# A nanobody against a bacterial copper chaperone

A lone arginine stands out at this site on a bacterial copper chaperone, the only positive charge among alanines, valines, prolines and a few acidic and other side chains. All structures and outcomes here come from computation, and none from measured binding.

Target sequence: MEQIKMRINGMHCGKCVSSVETVLKAMPGVEVEKVEQGEAVIRRDPQAAPDEVIRDALAARGFDLVRSGG

Starting nanobody: QVQLVESGGGLVQAGGSLRLSCAASGYTSSIFWTGWYRQAPGKERELVAGIYSRSGRKYYADSVKGRFTISRDNAKNTVYLQMNSLKPEDTAVYYCAALDITADPKSYWGQGTQVTVSS

Computed backbone of the complex, before any changes:
């Protein structure tokens, strides 16, 4: 697993933060370290949870993954 | 809102093959991920293989790579796990699970199907 830091648009309130956290925790191969307004830090298996899949999961909930990386 | 029914388990000799099926019904358009998990007696449930609905991207645990193949038939709302070159270590209850990530992300689980591999 590797740690990545993400910038996420659309995460404006506590309920939005909880929604992002819940989606990320539900994904196989993802461990959530921190979620706060506009930002998430996770550890992930890049084969199980590549950036494309994480972006698609967030987009399905109305959140836009702007940037990701270590 | 989503029901999952597994089938295809059974008793097989080492080196043999089985194909598991996971048929989904209900509000299946919201399914984001479908995966196969297994749990052997005295062990924790582990993810074996999975498939993402939109991209079709597949995942396999290292212990099954090259032996197991996951596939999906969209017309039948069914996900298959083809298990080849089976080993006694593959003996477990196999569960199908689907992840719905709409308003309240939720996992749906089947009841499980027993796979027993004898030497």
């Amino acid at each position: 697993m590797e740690q990545i830091k993400m910038r996420i648009n659309g995460m404006h309130c506590g309920k939005c933060v909880s929604s992002v956290e819940t989606v990320l925790k539900a994904m196989p191969g993802v461990e959530v370290e921190k979620v706060e307004q506009g930002e998430a830090v996770i550890r992930r298996d890049p084969q199980a949870a590549p950036d494309e899949v994480i972006r698609d999961a967030l987009a399905a909930r109305g959140f836009d993954l702007v940037r990701s990386g270590g | 809102q989503v029901q999952l029914v597994e089938s295809g388990g059974g008793l097989v000799q080492a080196g043999g093959s089985l194909r598991l099926s996971c048929a989904a019904s209900g509000y299946t358009s919201s399914i984001f991920w479908t995966g196969w998990y297994r749990q052997a007696p005295g062990k924790e449930r582990e993810l074996v293989a999975g498939i993402y609905s939109r991209s079709g991207r597949k995942y396999y645990a290292d212990s099954v790579k090259g032996r197991f193949t996951i596939s999906r038939d969209n017309a039948k709302n069914t996900v298959y796990l083809q298990m080849n070159s089976l080993k006694p270590e593959d003996t477990a209850v196999y569960y199908c699970a689907a992840l719905d990530i709409t308003a309240d992300p939720k996992s749906y689980w089947g009841q499980g199907t027993q796979v027993t591999v004898s030497s």

Numbering is sequential along each chain and follows no antibody scheme. In CDR1, the binder's Phe32 rests on target Val53, Asp56 and Ala57, and its Trp33 meets target Pro28. CDR2 reaches the target stretch from Gln47 to Val53, while CDR3 covers the helical surface around target Ala26 and that arginine, Arg61.

Each step makes substitutions in the parent sequence, meaning the best binder so far. Only helpful steps are carried forward.

## 1. Tyr59Asp and Pro105Gly

Together, Tyr59Asp in CDR2 and Pro105Gly in CDR3 are predicted to be very harmful. The tyrosine lies against target Gln47 and Ala48, and the proline against target Thr22, Val23 and Arg61. The variant cannot be placed reliably. Both substitutions remove packing surface, so either could be responsible.

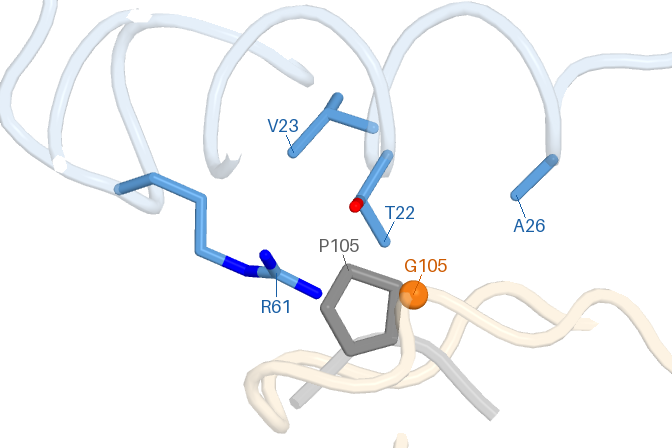
Pro105Gly, with the old side chain in gray, the new residue in orange, and target Thr22, Val23, Ala26 and Arg61 in blue. Throughout, dashed lines are the polar contacts of just the one model drawn; some don't hold up in repeat predictions, and the text doesn't count them.

## 2. Leu99Ile

Leu99Ile in CDR3 is predicted to be harmful. Leucine touches Ala26 on a target helix, whereas the isoleucine variant has no dependable binding mode. The two residues are similarly hydrophobic, which suggests that branching next to the backbone fits poorly here.

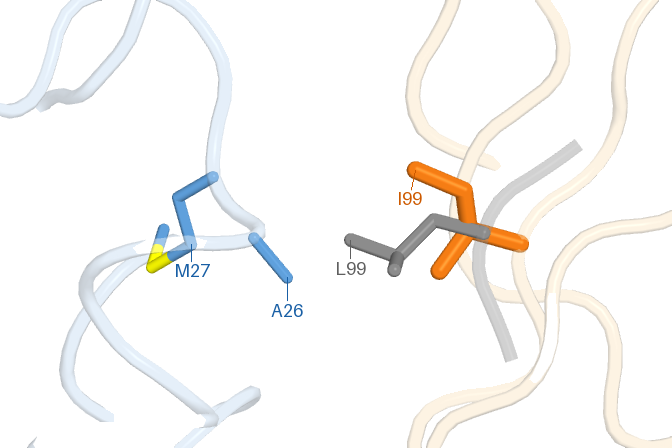
Leu99Ile beside target Ala26 and Met27.

## 3. Ala103Trp

The CDR3 substitution Ala103Trp is predicted to be harmless, but brings no gain. Both residues make a backbone hydrogen bond to target Arg61. That bond needs no particular binder side chain, which may explain why the added bulk changes so little.

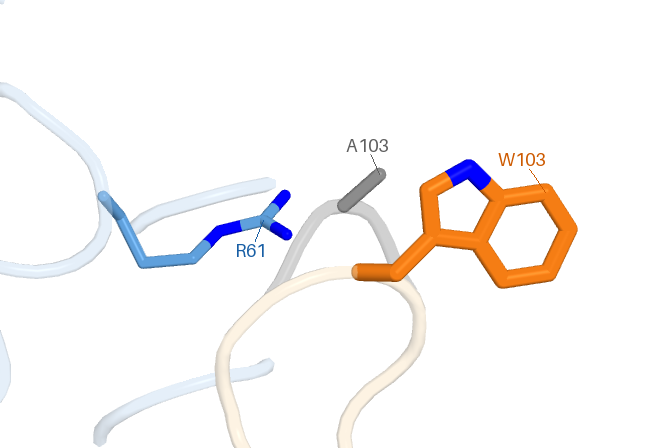
Ala103Trp next to target Arg61.

## 4. Tyr52Ala and Tyr59Leu

Pairing Tyr52Ala with Tyr59Leu in CDR2 is predicted to be harmful. Binder Tyr52 hydrogen-bonds to the backbone of target Ala48 and leans on target Val53, while binder Tyr59 covers target Gln47 and Ala48. Without these rings the nanobody's placement is uncertain. They probably help hold the target loop, though their shares cannot be separated here.

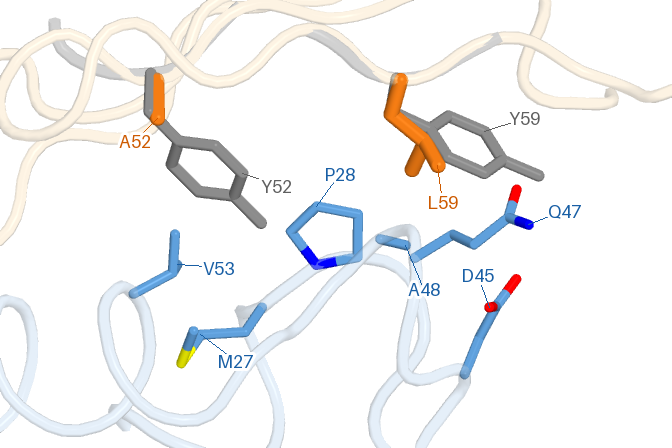
Tyr52Ala and Tyr59Leu laid onto the earlier pose, with target Pro28, Gln47, Ala48 and Val53.

## 5. Phe32Tyr

In CDR1, Phe32Tyr is predicted to be harmful. Phenylalanine sits against target Val53, Asp56 and Ala57, and tyrosine yields no convincing complex. Its added hydroxyl may lack room or a hydrogen-bond partner on this largely nonpolar patch.

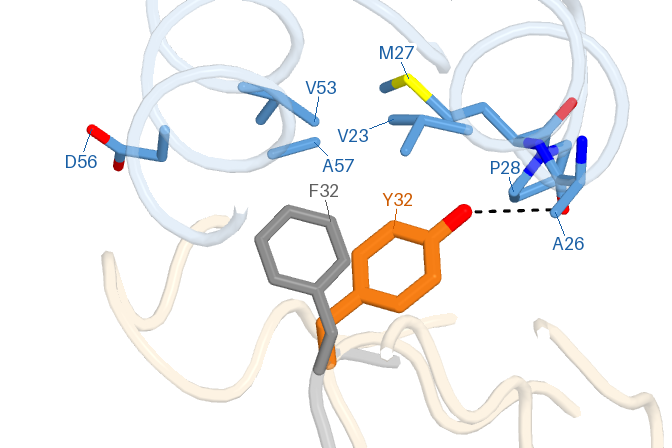
Phe32Tyr among target residues including Met27, Val53, Asp56 and Ala57.

## 6. Arg57Asn and Tyr59Trp

Arg57Asn and Tyr59Trp, both in CDR2, are predicted to be harmless as a pair, and the parent sequence stays as it is. Asparagine gives up the arginine's salt bridge to target Glu52 but still touches target Pro50, adding contact with target Val53 and a hydrogen bond to the target's Gln47 backbone. Tryptophan keeps target Ala48 and trades target Gln47 for Pro28.

Elsewhere, binder Leu47 and Tyr52 engage target Pro28, binder Asp104 forms a salt bridge with target Arg61, and binder Phe32 leaves target Val53. Gains and losses appear to cancel.

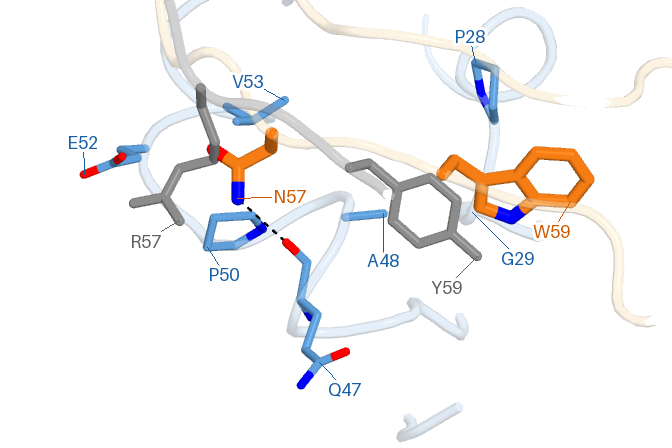
Arg57Asn and Tyr59Trp with target Pro28, Gln47, Ala48, Pro50, Glu52 and Val53.

## 7. Ala103Gly

Ala103Gly is predicted to be helpful and enters the parent sequence. The backbone hydrogen bond to target Arg61 persists, so contacts alone do not explain the gain. Since tryptophan is tolerated here, glycine's backbone freedom in CDR3 is a likelier cause than relief of crowding.

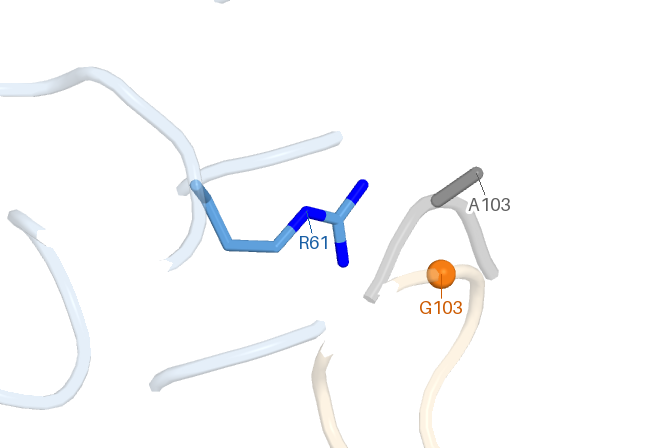
Ala103Gly beside target Arg61.

## 8. Tyr52Arg

The prediction for Tyr52Arg in CDR2 is that it is harmful. Arginine loses the tyrosine's hold on target Ala48 and Val53 and only grazes target Asp56. The nanobody shifts: its Trp33 moves from target Pro28 to Val53, and its Tyr59 leaves target Gln47 and Ala48. New contacts from binder Phe32 to target Ala60 and binder Tyr37 to target Ala48 apparently fail to compensate.

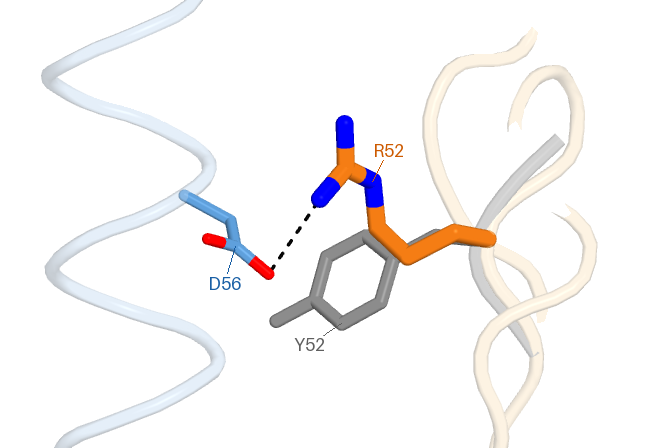
Tyr52Arg near target Asp56, with the old binder laid onto the new pose.

## 9. Tyr59Gly

On its own, Tyr59Gly is predicted to be very harmful. The ring covering target Gln47 and Ala48 is gone, and no reliable pose remains. An aromatic side chain seems to matter at this CDR2 position, since only the tryptophan variant has matched its parent sequence.

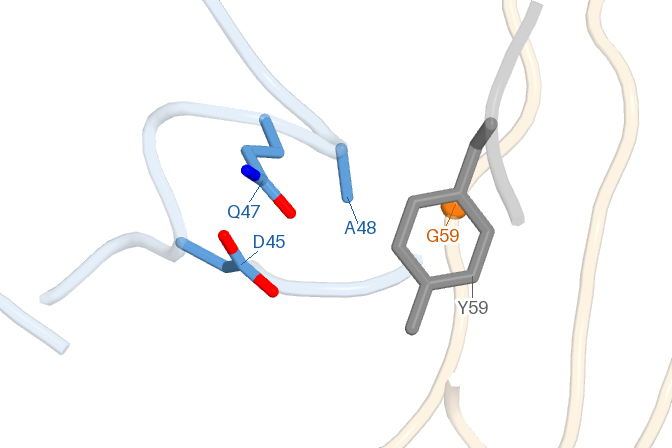
Tyr59Gly facing target Asp45, Gln47 and Ala48.

## 10. Lys106Arg

Lys106Arg in CDR3 is predicted to be harmless and is not retained. Neither side chain makes lasting contact with the target, and the positive charge is conserved, consistent with the unchanged result.

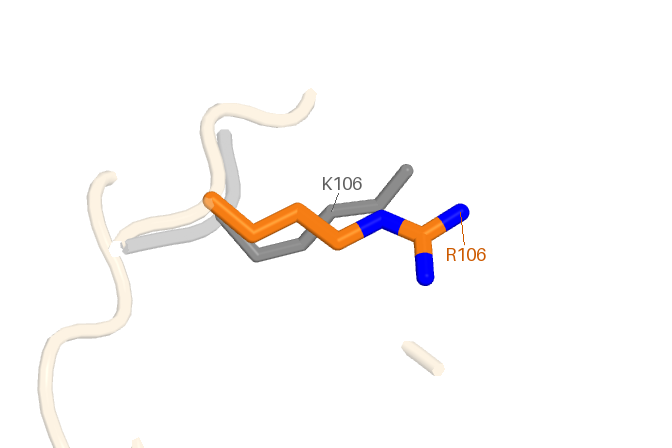
Lys106Arg, with no target residue close enough to draw.

## 11. Asp104Gly and Lys106Arg

Combining Asp104Gly with Lys106Arg in CDR3 is predicted to be harmful. Binder position 104 only brushes target Arg61 before and after, and position 106 still has no steady partner. However, binder Gly103 loses its hydrogen bond to target Arg61. Because Lys106Arg alone is harmless, suspicion falls on Asp104Gly.

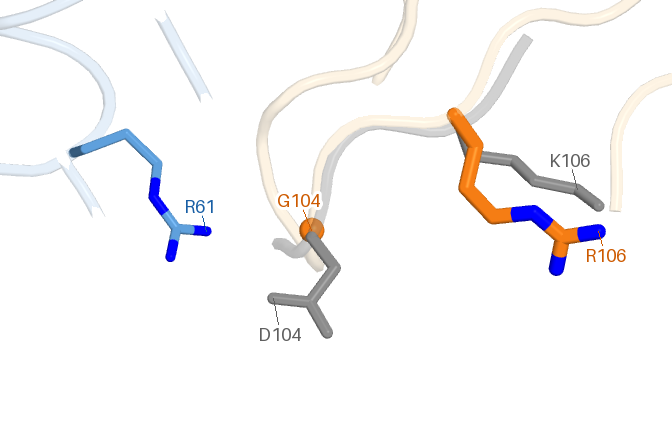
Asp104Gly and Lys106Arg with target Arg61.

## 12. Trp33Phe

Trp33Phe in CDR1 is predicted to be very helpful, and the parent sequence takes it up. Both rings rest on target Pro28, so no new contact accounts for the large gain. Aromatic faces pair well with proline, and the smaller ring may settle against this one more easily.

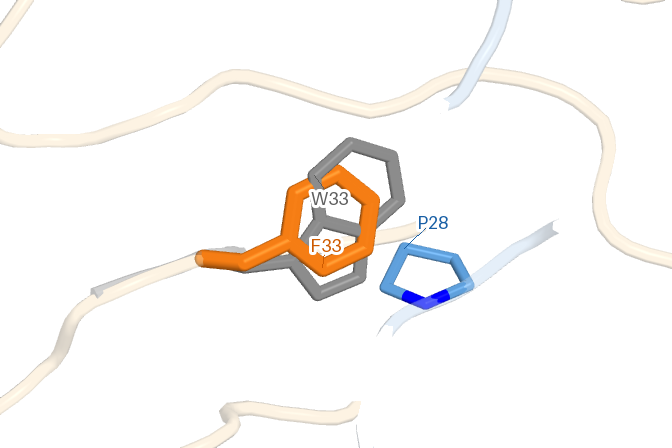
Trp33Phe against target Pro28.

## 13. Ser30Gly and Asp104Gly

Made together, Ser30Gly in CDR1 and Asp104Gly in CDR3 are predicted to be harmful. Binder position 30 has no stable target contact either way, and position 104 stays at the fringe of target Arg61. Binder Arg54 gains packing against target Asp56, but added loop flexibility may outweigh it.

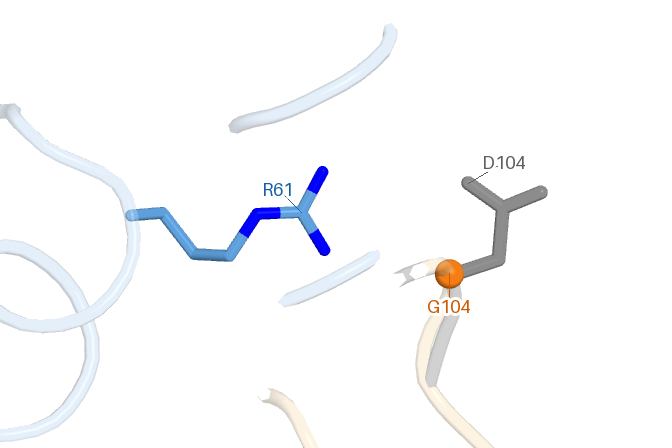
Asp104Gly near target Arg61.

## 14. Phe32Arg

The CDR1 substitution Phe32Arg is predicted to be severely harmful. Phenylalanine lies on target Asp56 and Ala57, while the arginine variant finds no trustworthy placement. Despite the nearby acid, this spot seems to prefer a nonpolar ring to a positive charge.

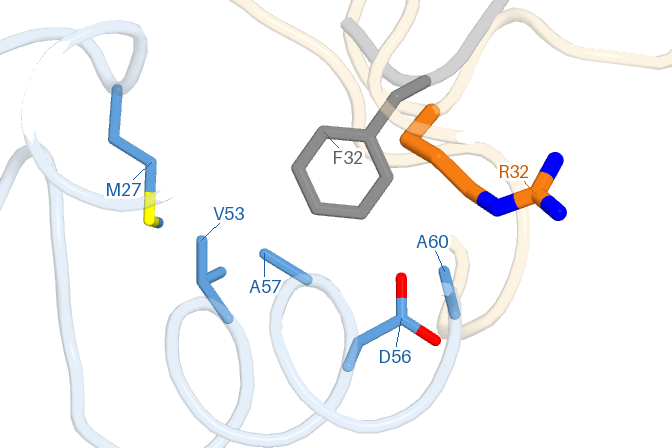
Phe32Arg with target Met27, Val53, Asp56, Ala57 and Ala60.

## 15. Asp104Gly

Taken alone, Asp104Gly is predicted to be harmful, in line with steps 11 and 13. Contact with target Arg61 is marginal for both residues and does not explain the loss. Aspartate may offer longer-range attraction, or a second consecutive glycine may loosen CDR3 too much.

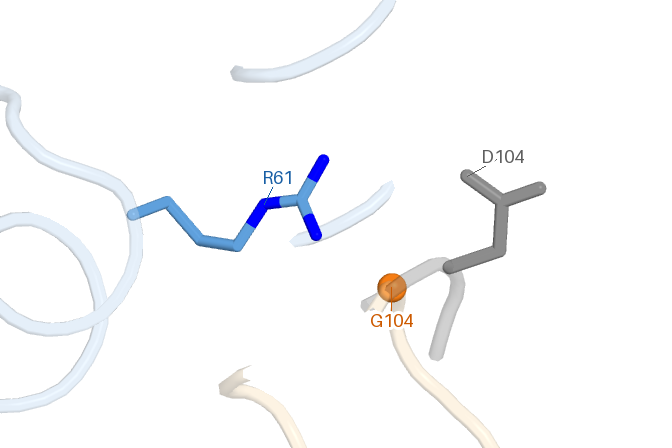
Asp104Gly alongside target Arg61.

## 16. Arg54Lys and Lys58Ile

In CDR2, Arg54Lys and Lys58Ile are jointly predicted to be helpful, and both join the parent sequence. Where arginine only skims target Asp56, lysine packs against it and forms a salt bridge. Binder Ser55 also gains contact with target Glu52, and binder Arg57 with target Val53. The salt bridge is a plausible cause, but binder position 58 could contribute indirectly despite having no steady target contact.

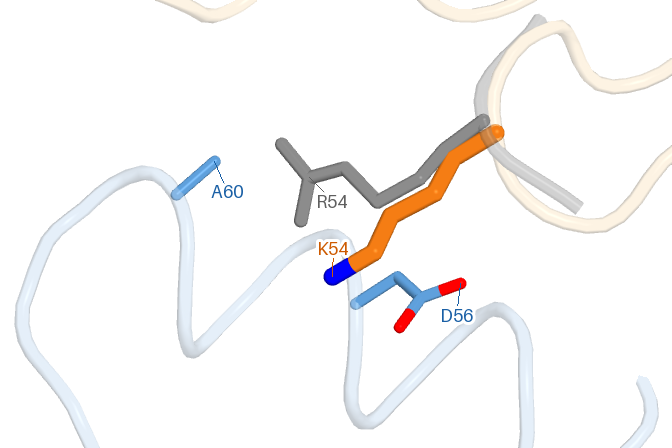
Arg54Lys beside target Asp56 and Ala60.

## 17. Phe32Asn and Phe33Leu

Phe32Asn with Phe33Leu in CDR1 is predicted to be very harmful. The rings' packing against target Asp56, Ala57 and Pro28 gives way to glancing contacts with target Asp56 and Val53. The nanobody moves, bringing its Tyr37 onto target Pro28. CDR2 loses its hydrogen bond to target Ala48, its salt bridge to target Asp56 and its serine's contact with target Glu52. One or both rings probably position the whole interface.

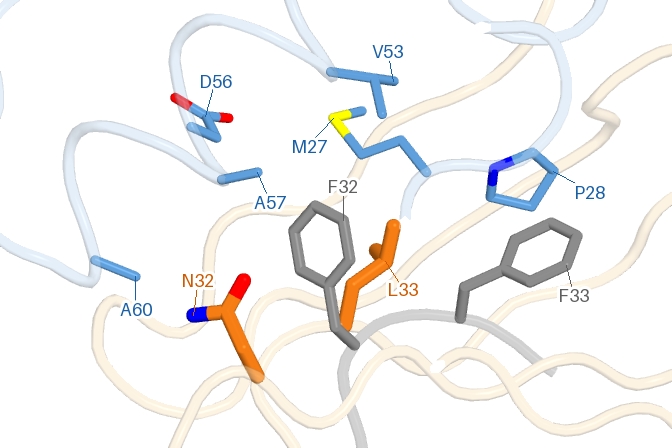
Phe32Asn and Phe33Leu with target residues including Pro28, Val53, Asp56 and Ala57.

## 18. Phe32Tyr

On the current parent sequence, Phe32Tyr is predicted to be very harmful, a larger setback than in step 5. Packing against target Asp56 and Ala57 again gives way to an uncertain pose, strengthening the inference that a hydroxyl is unwelcome here.

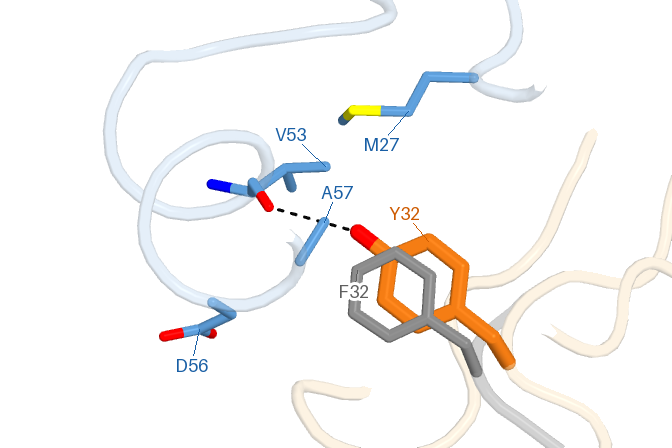
Phe32Tyr near target Met27, Val53, Asp56 and Ala57.

## 19. Lys54Pro

Lys54Pro in CDR2 is predicted to be harmful. Proline hardly reaches target Asp56, and the salt bridge disappears, although binder Phe32 regains target Val53. This supports a role for the charge pair, but proline may also strain the loop.

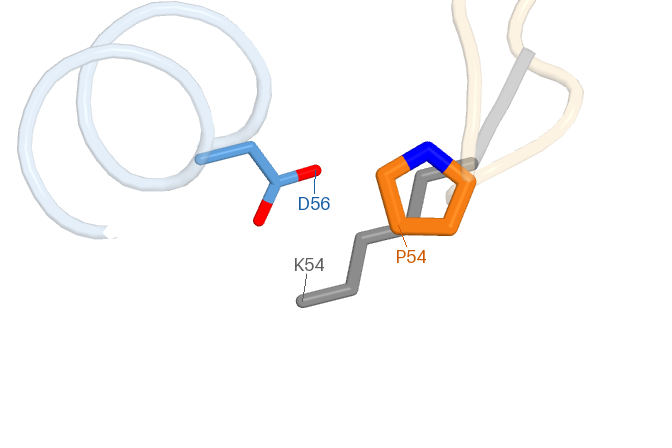
Lys54Pro next to target Asp56.

## What the predictions favor

The best design comes from step 16. It carries Trp33Phe, Arg54Lys, Lys58Ile and Ala103Gly, and its confidently modelled interface is predicted to be far better than the starting one.

Final nanobody: QVQLVESGGGLVQAGGSLRLSCAASGYTSSIFFTGWYRQAPGKERELVAGIYSKSGRIYYADSVKGRFTISRDNAKNTVYLQMNSLKPEDTAVYYCAALDITGDPKSYWGQGTQVTVSS

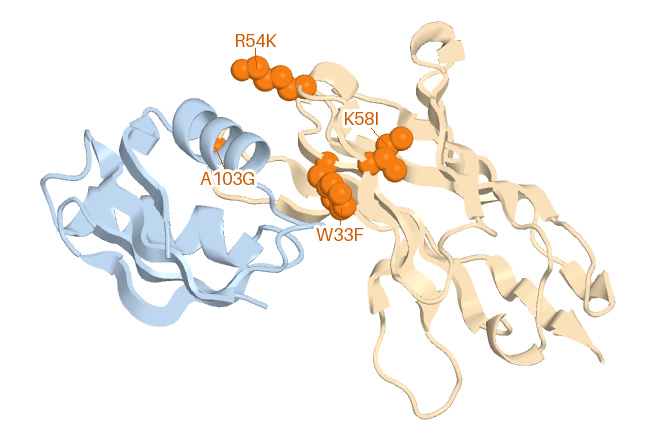
The final complex, with the target in pale blue, the binder in pale orange and side chains that differ from the start as orange spheres.

The predictions favor an aromatic core. Phenylalanine suits binder position 32, over target Asp56 and Ala57, and binder position 33, over target Pro28. Binder Tyr52 supplies a hydrogen bond to the target's Ala48 backbone, and a ring at binder position 59 covers the same loop.

Around that core, binder Lys54 and Arg57 pair with target Asp56 and Glu52, though the latter bridge is dispensable in step 6. In CDR3, the favored arrangement has Leu99, Ile101 and Pro105 against the target's small helical side chains, with the binder's Gly103 bonded to target Arg61 and its Asp104 retained. Binder Ile101 is never varied, and Pro105 only in a pair.

The models argue against polar or charged groups at binder position 32, losing the rings at 52 or 59, proline at 54, isoleucine at 99, and glycine at 104 alongside Gly103.